Edits to a helical minibinder against a DUF4265 protein

The target is a DUF4265 domain-containing protein from Bacteroidota, possibly represented here by a single domain. Its site combines strands bearing hydrophobic side chains, neighbouring loops and several glutamates.

Target sequence: MDRCYVEIATEKNLITSKMKHTKILFEHDNAPEGGYGIESAWAIPIGEYFQLDNILFYAKEFALGDLVNTEIRNGDQFVIGLVKESGHSTIRMLFENEDEISETRKQLSKLGCESEISNISILIAVDIPPNVEYSVIRSYLELGEQEGKWSYEEACIAQ

The starting design is a 65-residue minibinder that meets this site with two helices.

Starting sequence: QDEDGVRTQEVFAVRLDLATVENYIEVNGAAGLLSDDELRMYEGRAASLAEELPEVRRRKARAQQ

This is the structural model for those sequences.
Amino acid sequence: MDRCYVEIATEKNLITSKMKHTKILFEHDNAPEGGYGIESAWAIPIGEYFQLDNILFYAKEFALGDLVNTEIRNGDQFVIGLVKESGHSTIRMLFENEDEISETRKQLSKLGCESEISNISILIAVDIPPNVEYSVIRSYLELGEQEGKWSYEEACIAQ
Amino acid sequence: QDEDGVRTQEVFAVRLDLATVENYIEVNGAAGLLSDDELRMYEGRAASLAEELPEVRRRKARAQQ
């Protein structure tokens, strides 16, 4: 039964063509009842592996562009490990005021970071490419948190 | 920052869990997909998380002094 555990509508999911992509599943610890849950994400098949093509909202330790391997469980492709890291990092932000999101995403984009908005209106996930200095992004995030604009999480930090 | 940097993100973790369960109630409850018992359980969890949040915020504020 497909309740909304794994369905997080994002701006990217609504725009990205689904014809060339496949869904892969990530296990996480943020189910609505607490504990174990599953997050689906789009990936591009590459040989026997899959390249992650979403920014994740719940699962940790994986980032956009990572190459992963899977195993099939009851017909579903579950991610079981990292094959090759992309060098990207992922952070998540929960805003105090959703009106701040549009301008913040513009500022992050100016710093080289794209982002996806979840169906939880105050939650976004941010991709930090390897050519963007994370310390600059972290300073930006800390300032906004100090000012009471958001809380943030370091979901996957590549060097 | 609190004791190990990990506590700085405790506010985020509680807020994420709360937002997640609230969204789940809204979507699945409106669709009639939750029994009365399930709804009560999820609403109880949301209330518990909401009660936890002020204490987590106070711990973070104290650690940053």

All structures here are models, and every effect on binding is a prediction drawn from them rather than a measurement. Edits always refer to the binder, and the starting design serves as the initial running best.

The first candidate combines p.Gln9Glu, p.Phe12Met, p.Asn28Leu and p.Leu33Ala. In the first helix, Gln9 hydrogen-bonds to target Glu154, and Phe12 lies against the target strands at Arg92 to Leu94 and Ser151 to Glu153. Asn28 and Leu33 make no lasting contact. The candidate underperforms badly in silico and has no reliable pose. Added negative charge beside glutamates and loss of the ring are both plausible causes.

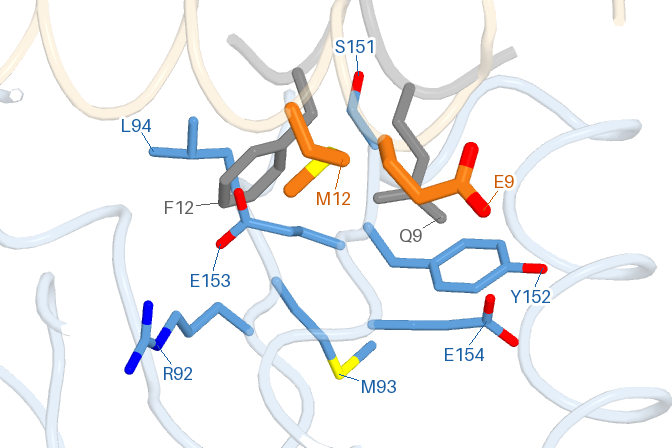
Edits p.Phe12Met and p.Gln9Glu, overlaid on the earlier pose near target Leu94 and Glu154, with old side chains gray, new ones orange and target residues blue. In every panel, a dashed line is a polar contact in that particular model; a bond that most other predictions lack is treated as absent in the text.

The edit p.Asn23His replaces a first-helix amide that rests on target Ile120. Predicted affinity decreases sharply. The model cannot place the binder with confidence, perhaps because the ring fits poorly against this target loop.

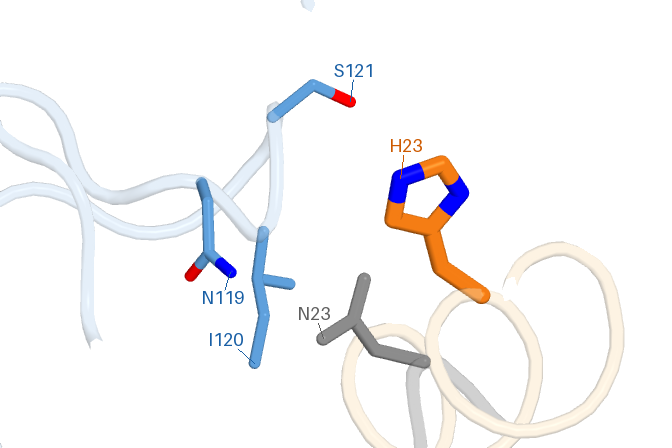
Edit p.Asn23His, overlaid near target Asn119 and Ile120.

Next come p.Thr8His, p.Arg15Leu, p.Val21Glu and p.Lys60His. Binder Arg15 lies on target Leu94, hydrogen-bonds to the backbone there and to Ser151, and forms a salt bridge with Glu96. In the second helix, Lys60 pairs with target Glu145. Val21 grazes target Pro32, and Thr8 has no stable partner. The calculation strongly disfavors the set. His8 and Glu21 gain contacts, but Leu15 only brushes the target and His60 reduces a salt bridge to a hydrogen bond. These losses probably outweigh the gains.

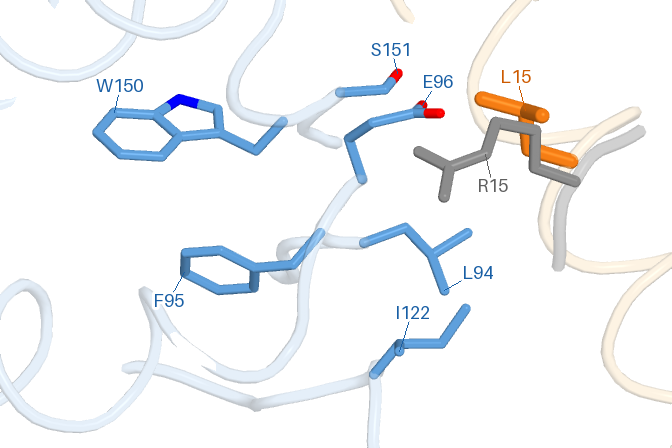
Edit p.Arg15Leu beside target Leu94, Glu96 and Ser151.

With p.Asn23Ile, the asparagine against target Ile120 becomes a branched hydrocarbon. This is a much poorer predicted binder, without a dependable pose. A hydrophobic neighbour evidently does not guarantee that a hydrophobic replacement will suit.

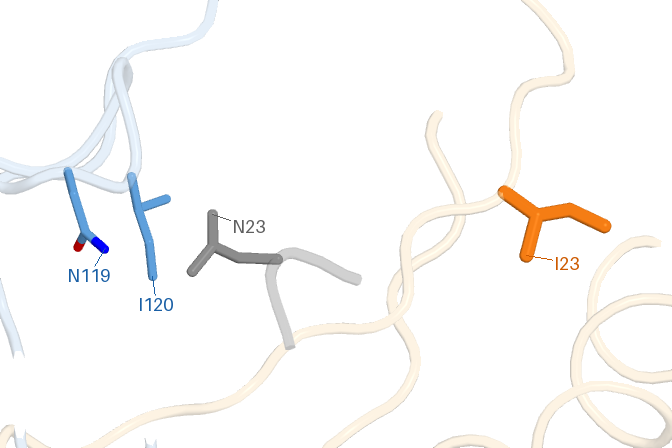
Edit p.Asn23Ile, overlaid near target Asn119 and Ile120.

The edit p.Phe12Tyr adds a hydroxyl to the ring seated among target Met93, Leu94 and Tyr152. Predicted affinity decreases steeply, and no convincing complex emerges. The seat may offer neither room nor a hydrogen-bond partner for the hydroxyl.

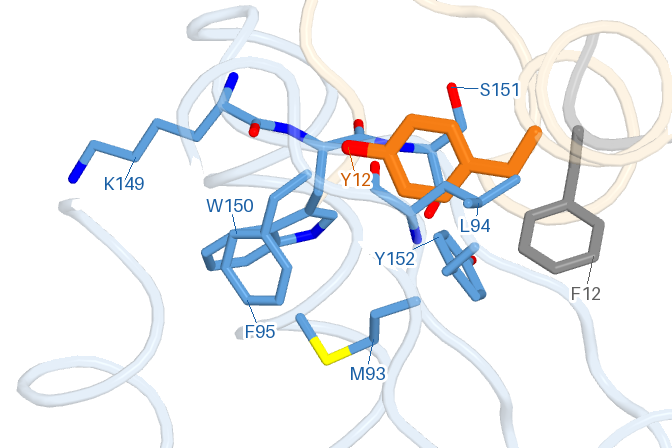
Edit p.Phe12Tyr, overlaid near target Met93, Leu94 and Tyr152.

Another candidate joins p.Phe12Tyr to p.Leu33Asn, p.Glu38Gln and p.Arg45Ser. Besides the ring on the strands, this alters second-helix Arg45, which hydrogen-bonds to the backbone of target Pro32 and leans on Glu33. Binder Leu33 and Glu38 have no regular contacts. It underperforms by a wide margin in silico, with its placement uncertain. The tyrosine alone could account for that, obscuring the other effects.

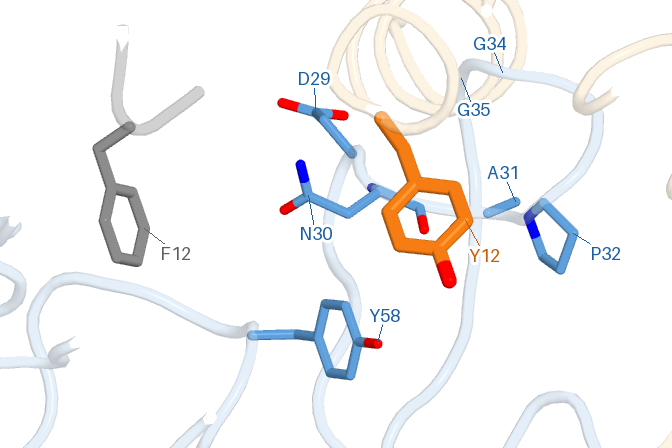
The candidate containing p.Phe12Tyr, overlaid with target Asn30, Pro32 and Tyr58 drawn.

In the second helix, p.Tyr42Phe removes the hydroxyl from a ring lying on target Pro32 and Glu33. The calculation heavily disfavors it and settles on no pose. The hydroxyl may suit the acidic loop, although the starting contacts show no hydrogen bond to explain so large an effect.

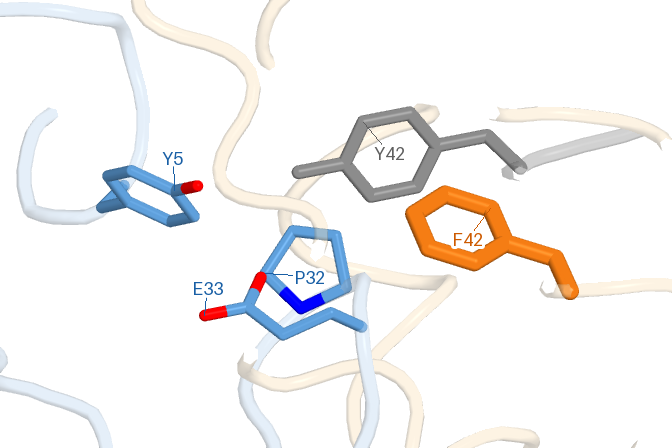
Edit p.Tyr42Phe, overlaid near target Pro32 and Glu33.

The edits p.Leu16Trp, p.Met41Lys, p.Tyr42Leu and p.Arg45Leu arrive together. Binder Leu16 nestles among target Asn30, Tyr58, Leu94 and Leu123, while the other three residues meet the target loop at Glu33. The result is a far poorer predicted binder with no trustworthy pose. Tryptophan may crowd its pocket, and the leucines give up polar groups, but the effects cannot be separated.

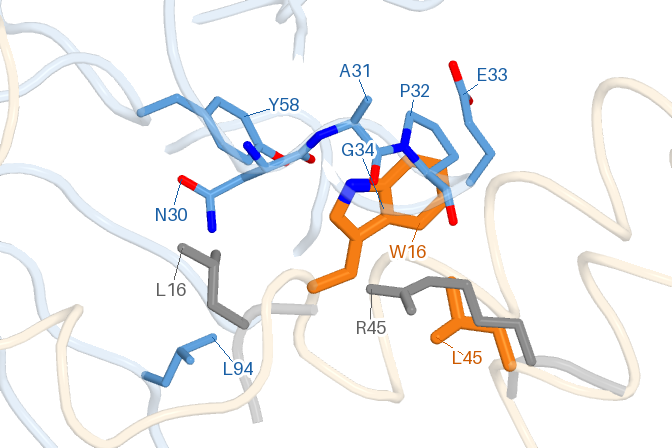
Edits p.Leu16Trp and p.Arg45Leu, overlaid near target Pro32, Tyr58 and Leu94.

On its own, p.Met41Tyr changes a flexible second-helix side chain that touches target Glu33. Predicted affinity decreases greatly, leaving the binder's placement unresolved. A rigid ring may be hard to accommodate, though the contacts do not establish why.

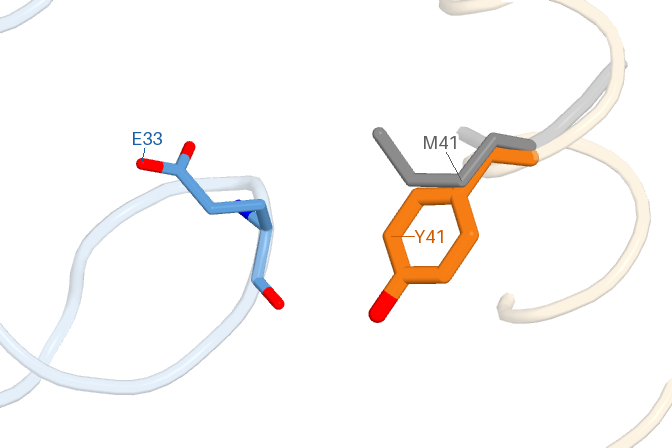
Edit p.Met41Tyr, overlaid near target Glu33.

The next set is p.Gln9Arg, p.Asn23Asp, p.Asn28Lys and p.Tyr42Leu. Gln9 meets target Glu153 and Glu154, Asn23 meets Ile120, Tyr42 covers Pro32 and Glu33, and Asn28 has no fixed partner. The candidate underperforms severely in silico and yields no credible pose. Arginine might complement the glutamates, but any benefit could be masked by edits at binder positions 23 and 42, both already seen to be sensitive.

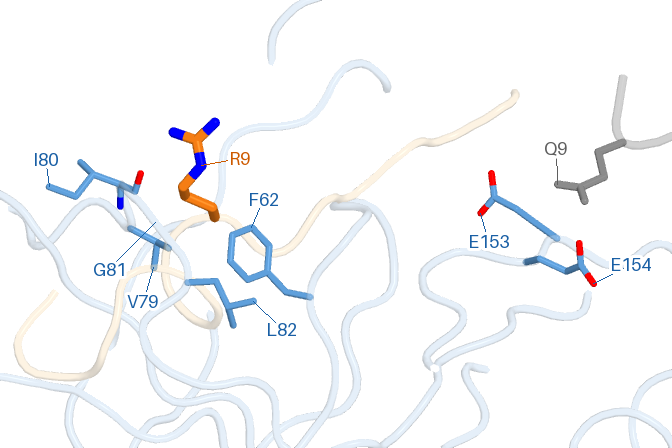
Edit p.Gln9Arg, overlaid with target Glu153 and Glu154 drawn.

A further candidate carries p.Gln9His, p.Asn28Ser, p.Leu33Pro and p.Glu38Gln. Of the original residues, only Gln9 engages the target steadily, notably through hydrogen bonds to Glu154. The calculation strongly disfavors this combination, and its pose is uncertain. Histidine may miss those bonds, or proline may distort the loop between the binder's helices.

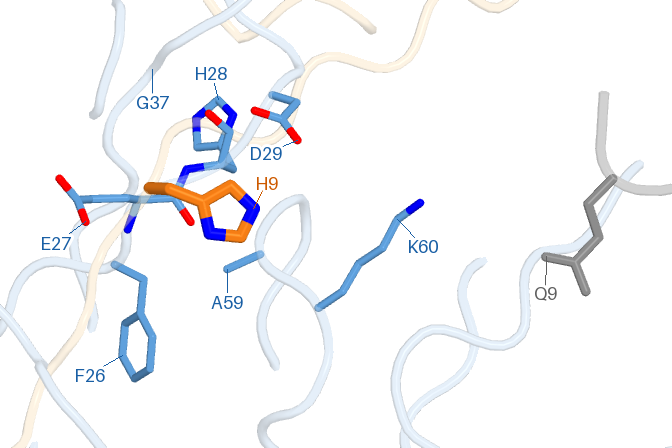
Edit p.Gln9His, overlaid with target Phe26, His28 and Lys60 drawn.

Here p.Phe12Tyr accompanies p.Ala19Ser, p.Val27Tyr and p.Glu38Asp. Phe12 sits on the target strands, Ala19 skims target Ile120, and the other two lack persistent contacts. Predicted affinity decreases markedly, with no secure pose. As in the other candidates containing Tyr12, the hydroxyl is a likely cause.

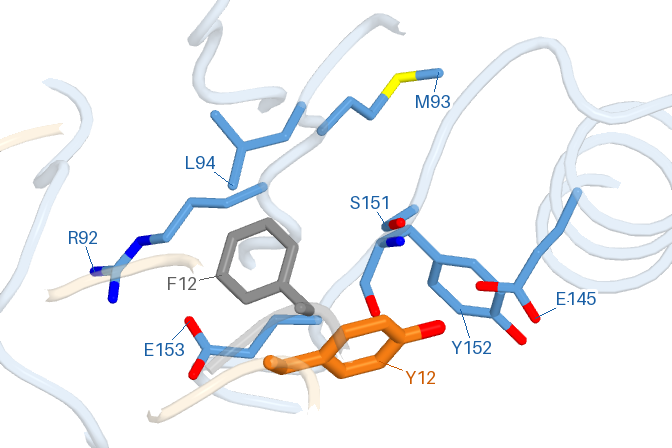
Edit p.Phe12Tyr, overlaid near target Arg92, Leu94 and Tyr152.

The edit p.Arg45Glu reverses the charge of the residue that binds the backbone of target Pro32 and lies along Glu33. It gives a much poorer predicted binder that the model cannot position reliably. Glutamate cannot donate that hydrogen bond and would probably repel the target's acidic loop.

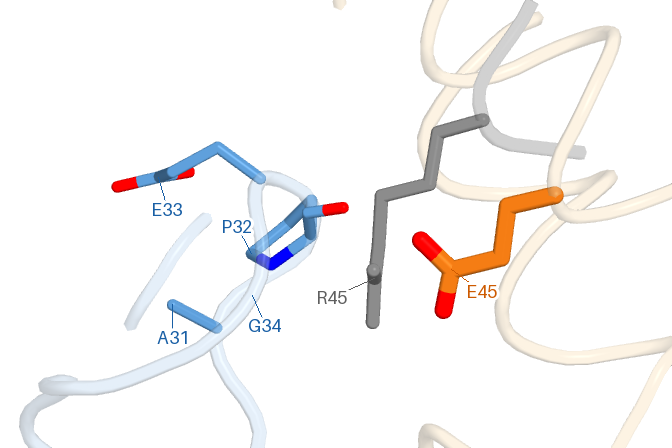
Edit p.Arg45Glu, overlaid near target Pro32 and Glu33.

The following candidate combines p.Gly5Glu, p.Thr8Ser, p.Arg15Trp and p.Tyr24His in the first helix. Gly5 and Thr8 have no steady partners, Arg15 makes its polar network around target Leu94, Glu96 and Ser151, and Tyr24 rests on target Pro32. It outperforms the running best in silico, and all four edits are carried forward. Trp15 spreads over target Leu94, Phe95, Glu96, Ile122 and Ser151, while His24 keeps the proline contact. Ser8 touches only lightly, and Glu5 sits near the like charge of target Glu154. Broad packing by the indole plausibly repays the lost polar bonds, although no variant isolates it.

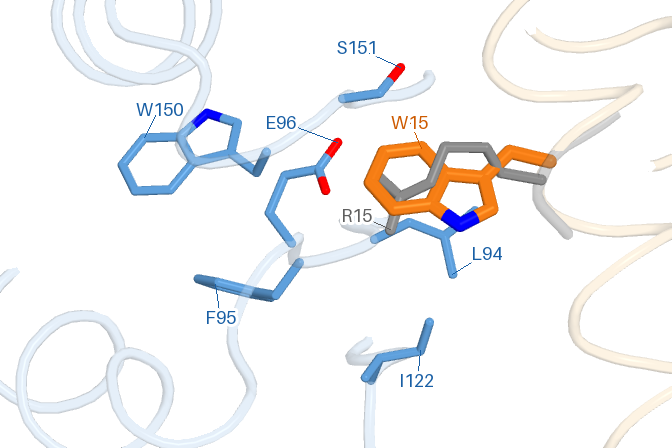
Edit p.Arg15Trp beside target Leu94, Phe95, Glu96 and Ile122.

On this new background, p.Ala19Arg enlarges a first-helix residue that lightly touches target Leu94, Ile120 and Ile122. Predicted affinity decreases substantially. The arginine does lie against Ile122, but a long, charged side chain probably suits these hydrophobic surroundings poorly.

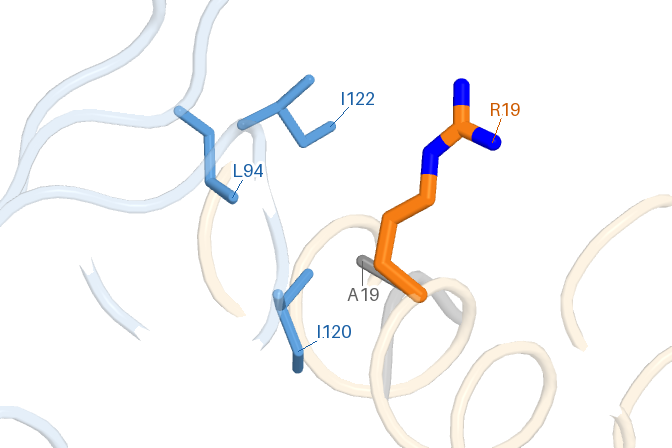
Edit p.Ala19Arg beside target Leu94, Ile120 and Ile122.

The edits p.Val11Glu, p.Trp15Leu, p.Thr20Ile and p.His24Tyr come next. Val11 grazes target Ser151, Trp15 covers the patch around Leu94, and Thr20 and His24 both rest on target Pro32. The set is disfavored by the calculation. Ile20 gains contacts, and Glu11 and Tyr24 behave like their predecessors, but Leu15 scarcely reaches the target. Binder Arg57 also loses its salt bridge to target Glu96. The smaller side chain at position 15 is the likeliest liability.

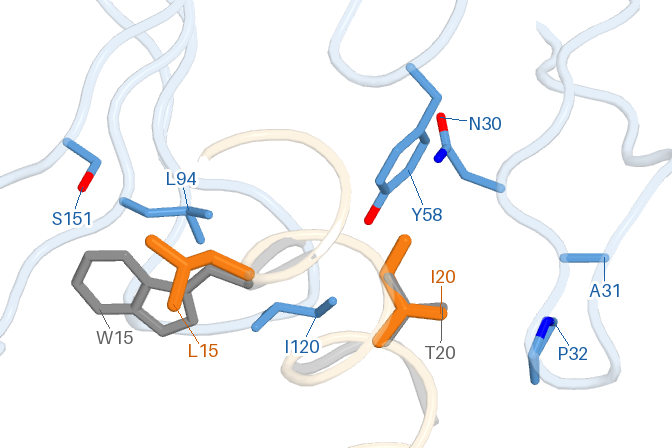
Edits p.Thr20Ile and p.Trp15Leu beside target Pro32, Tyr58 and Leu94.

Taken alone, p.Thr20Ile replaces the threonine on target Pro32 with a larger, nonpolar residue. Predicted affinity increases, and this candidate becomes the running best. Ile20 reaches target Asn30, Pro32, Tyr58 and Ile120, apparently filling the space between these loops. Binder Leu16 gives up contact with Asn30 and Tyr58, while binder Tyr42 gains a hydrogen bond to target Glu33. The preceding candidate's loss therefore probably comes from its other edits.

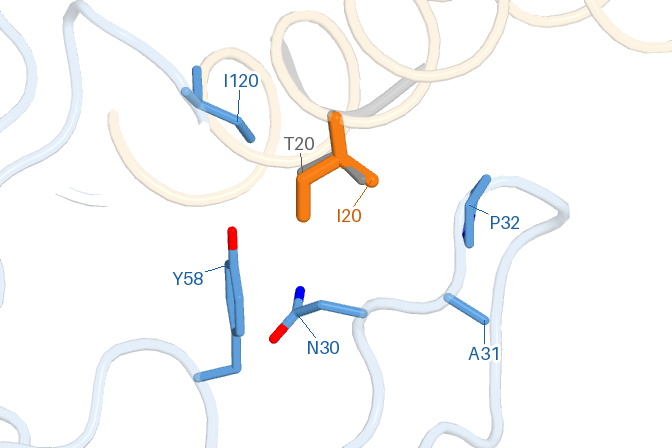
Edit p.Thr20Ile beside target Asn30, Pro32, Tyr58 and Ile120.

Another set comprises p.Glu5Tyr, p.Val21Trp, p.Asn23Leu and p.Arg45Lys. Glu5 lies near target Glu154, Val21 brushes Pro32, Asn23 touches Ile120, and Arg45 holds the loop at Pro32 and Glu33. This is a far poorer predicted binder. Tyr5, Trp21 and Leu23 all find target surface, but Lys45 makes no lasting contact, and binder Asp17 loses its hydrogen bond to target Asn30. Positive charge alone may not substitute for arginine's reach and bonding, though the edit at position 23 could also contribute.

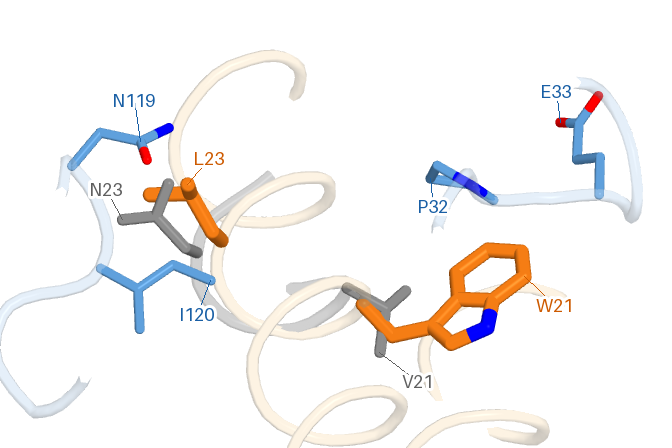
Edits p.Asn23Leu and p.Val21Trp beside target Pro32, Glu33 and Ile120.

The best design overall carries p.Gly5Glu, p.Thr8Ser, p.Arg15Trp, p.Thr20Ile and p.Tyr24His. It far outperforms the starting design in silico, and its interface is modelled with confidence.

Final sequence: QDEDEVRSQEVFAVWLDLAIVENHIEVNGAAGLLSDDELRMYEGRAASLAEELPEVRRRKARAQQ

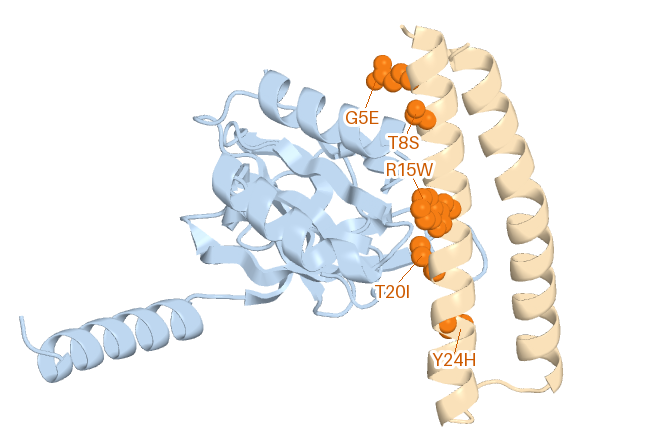
The final complex, with the target pale blue, the binder pale orange and side chains that differ from the start as orange spheres.

Against this target, the predictions favor a largely hydrophobic face on the binder's first helix: phenylalanine at position 12 on the strands, a broad side chain such as tryptophan at 15, leucine at 16 against target Leu94 and Leu123, and isoleucine at 20 between the loops. Of the edits retained, only the isoleucine is shown to help by itself. Around this core, the favored design keeps Asp17 bonded to target Asn30, Asn23 against target Ile120, and Tyr42 and Arg45 on the loop at target Pro32 and Glu33. Binder Arg57 and Lys60 supply positive charge to target Glu96 and Glu145, respectively.

The predictions argue against tyrosine at binder positions 12 and 41, arginine at 19, histidine or isoleucine at 23, phenylalanine at 42 and glutamate at 45. Leucine at 15 and replacements of Gln9 are also suspect, though tested only alongside other edits. Added contacts appear most useful when they fill the hydrophobic centre and leave the polar contacts around it in place.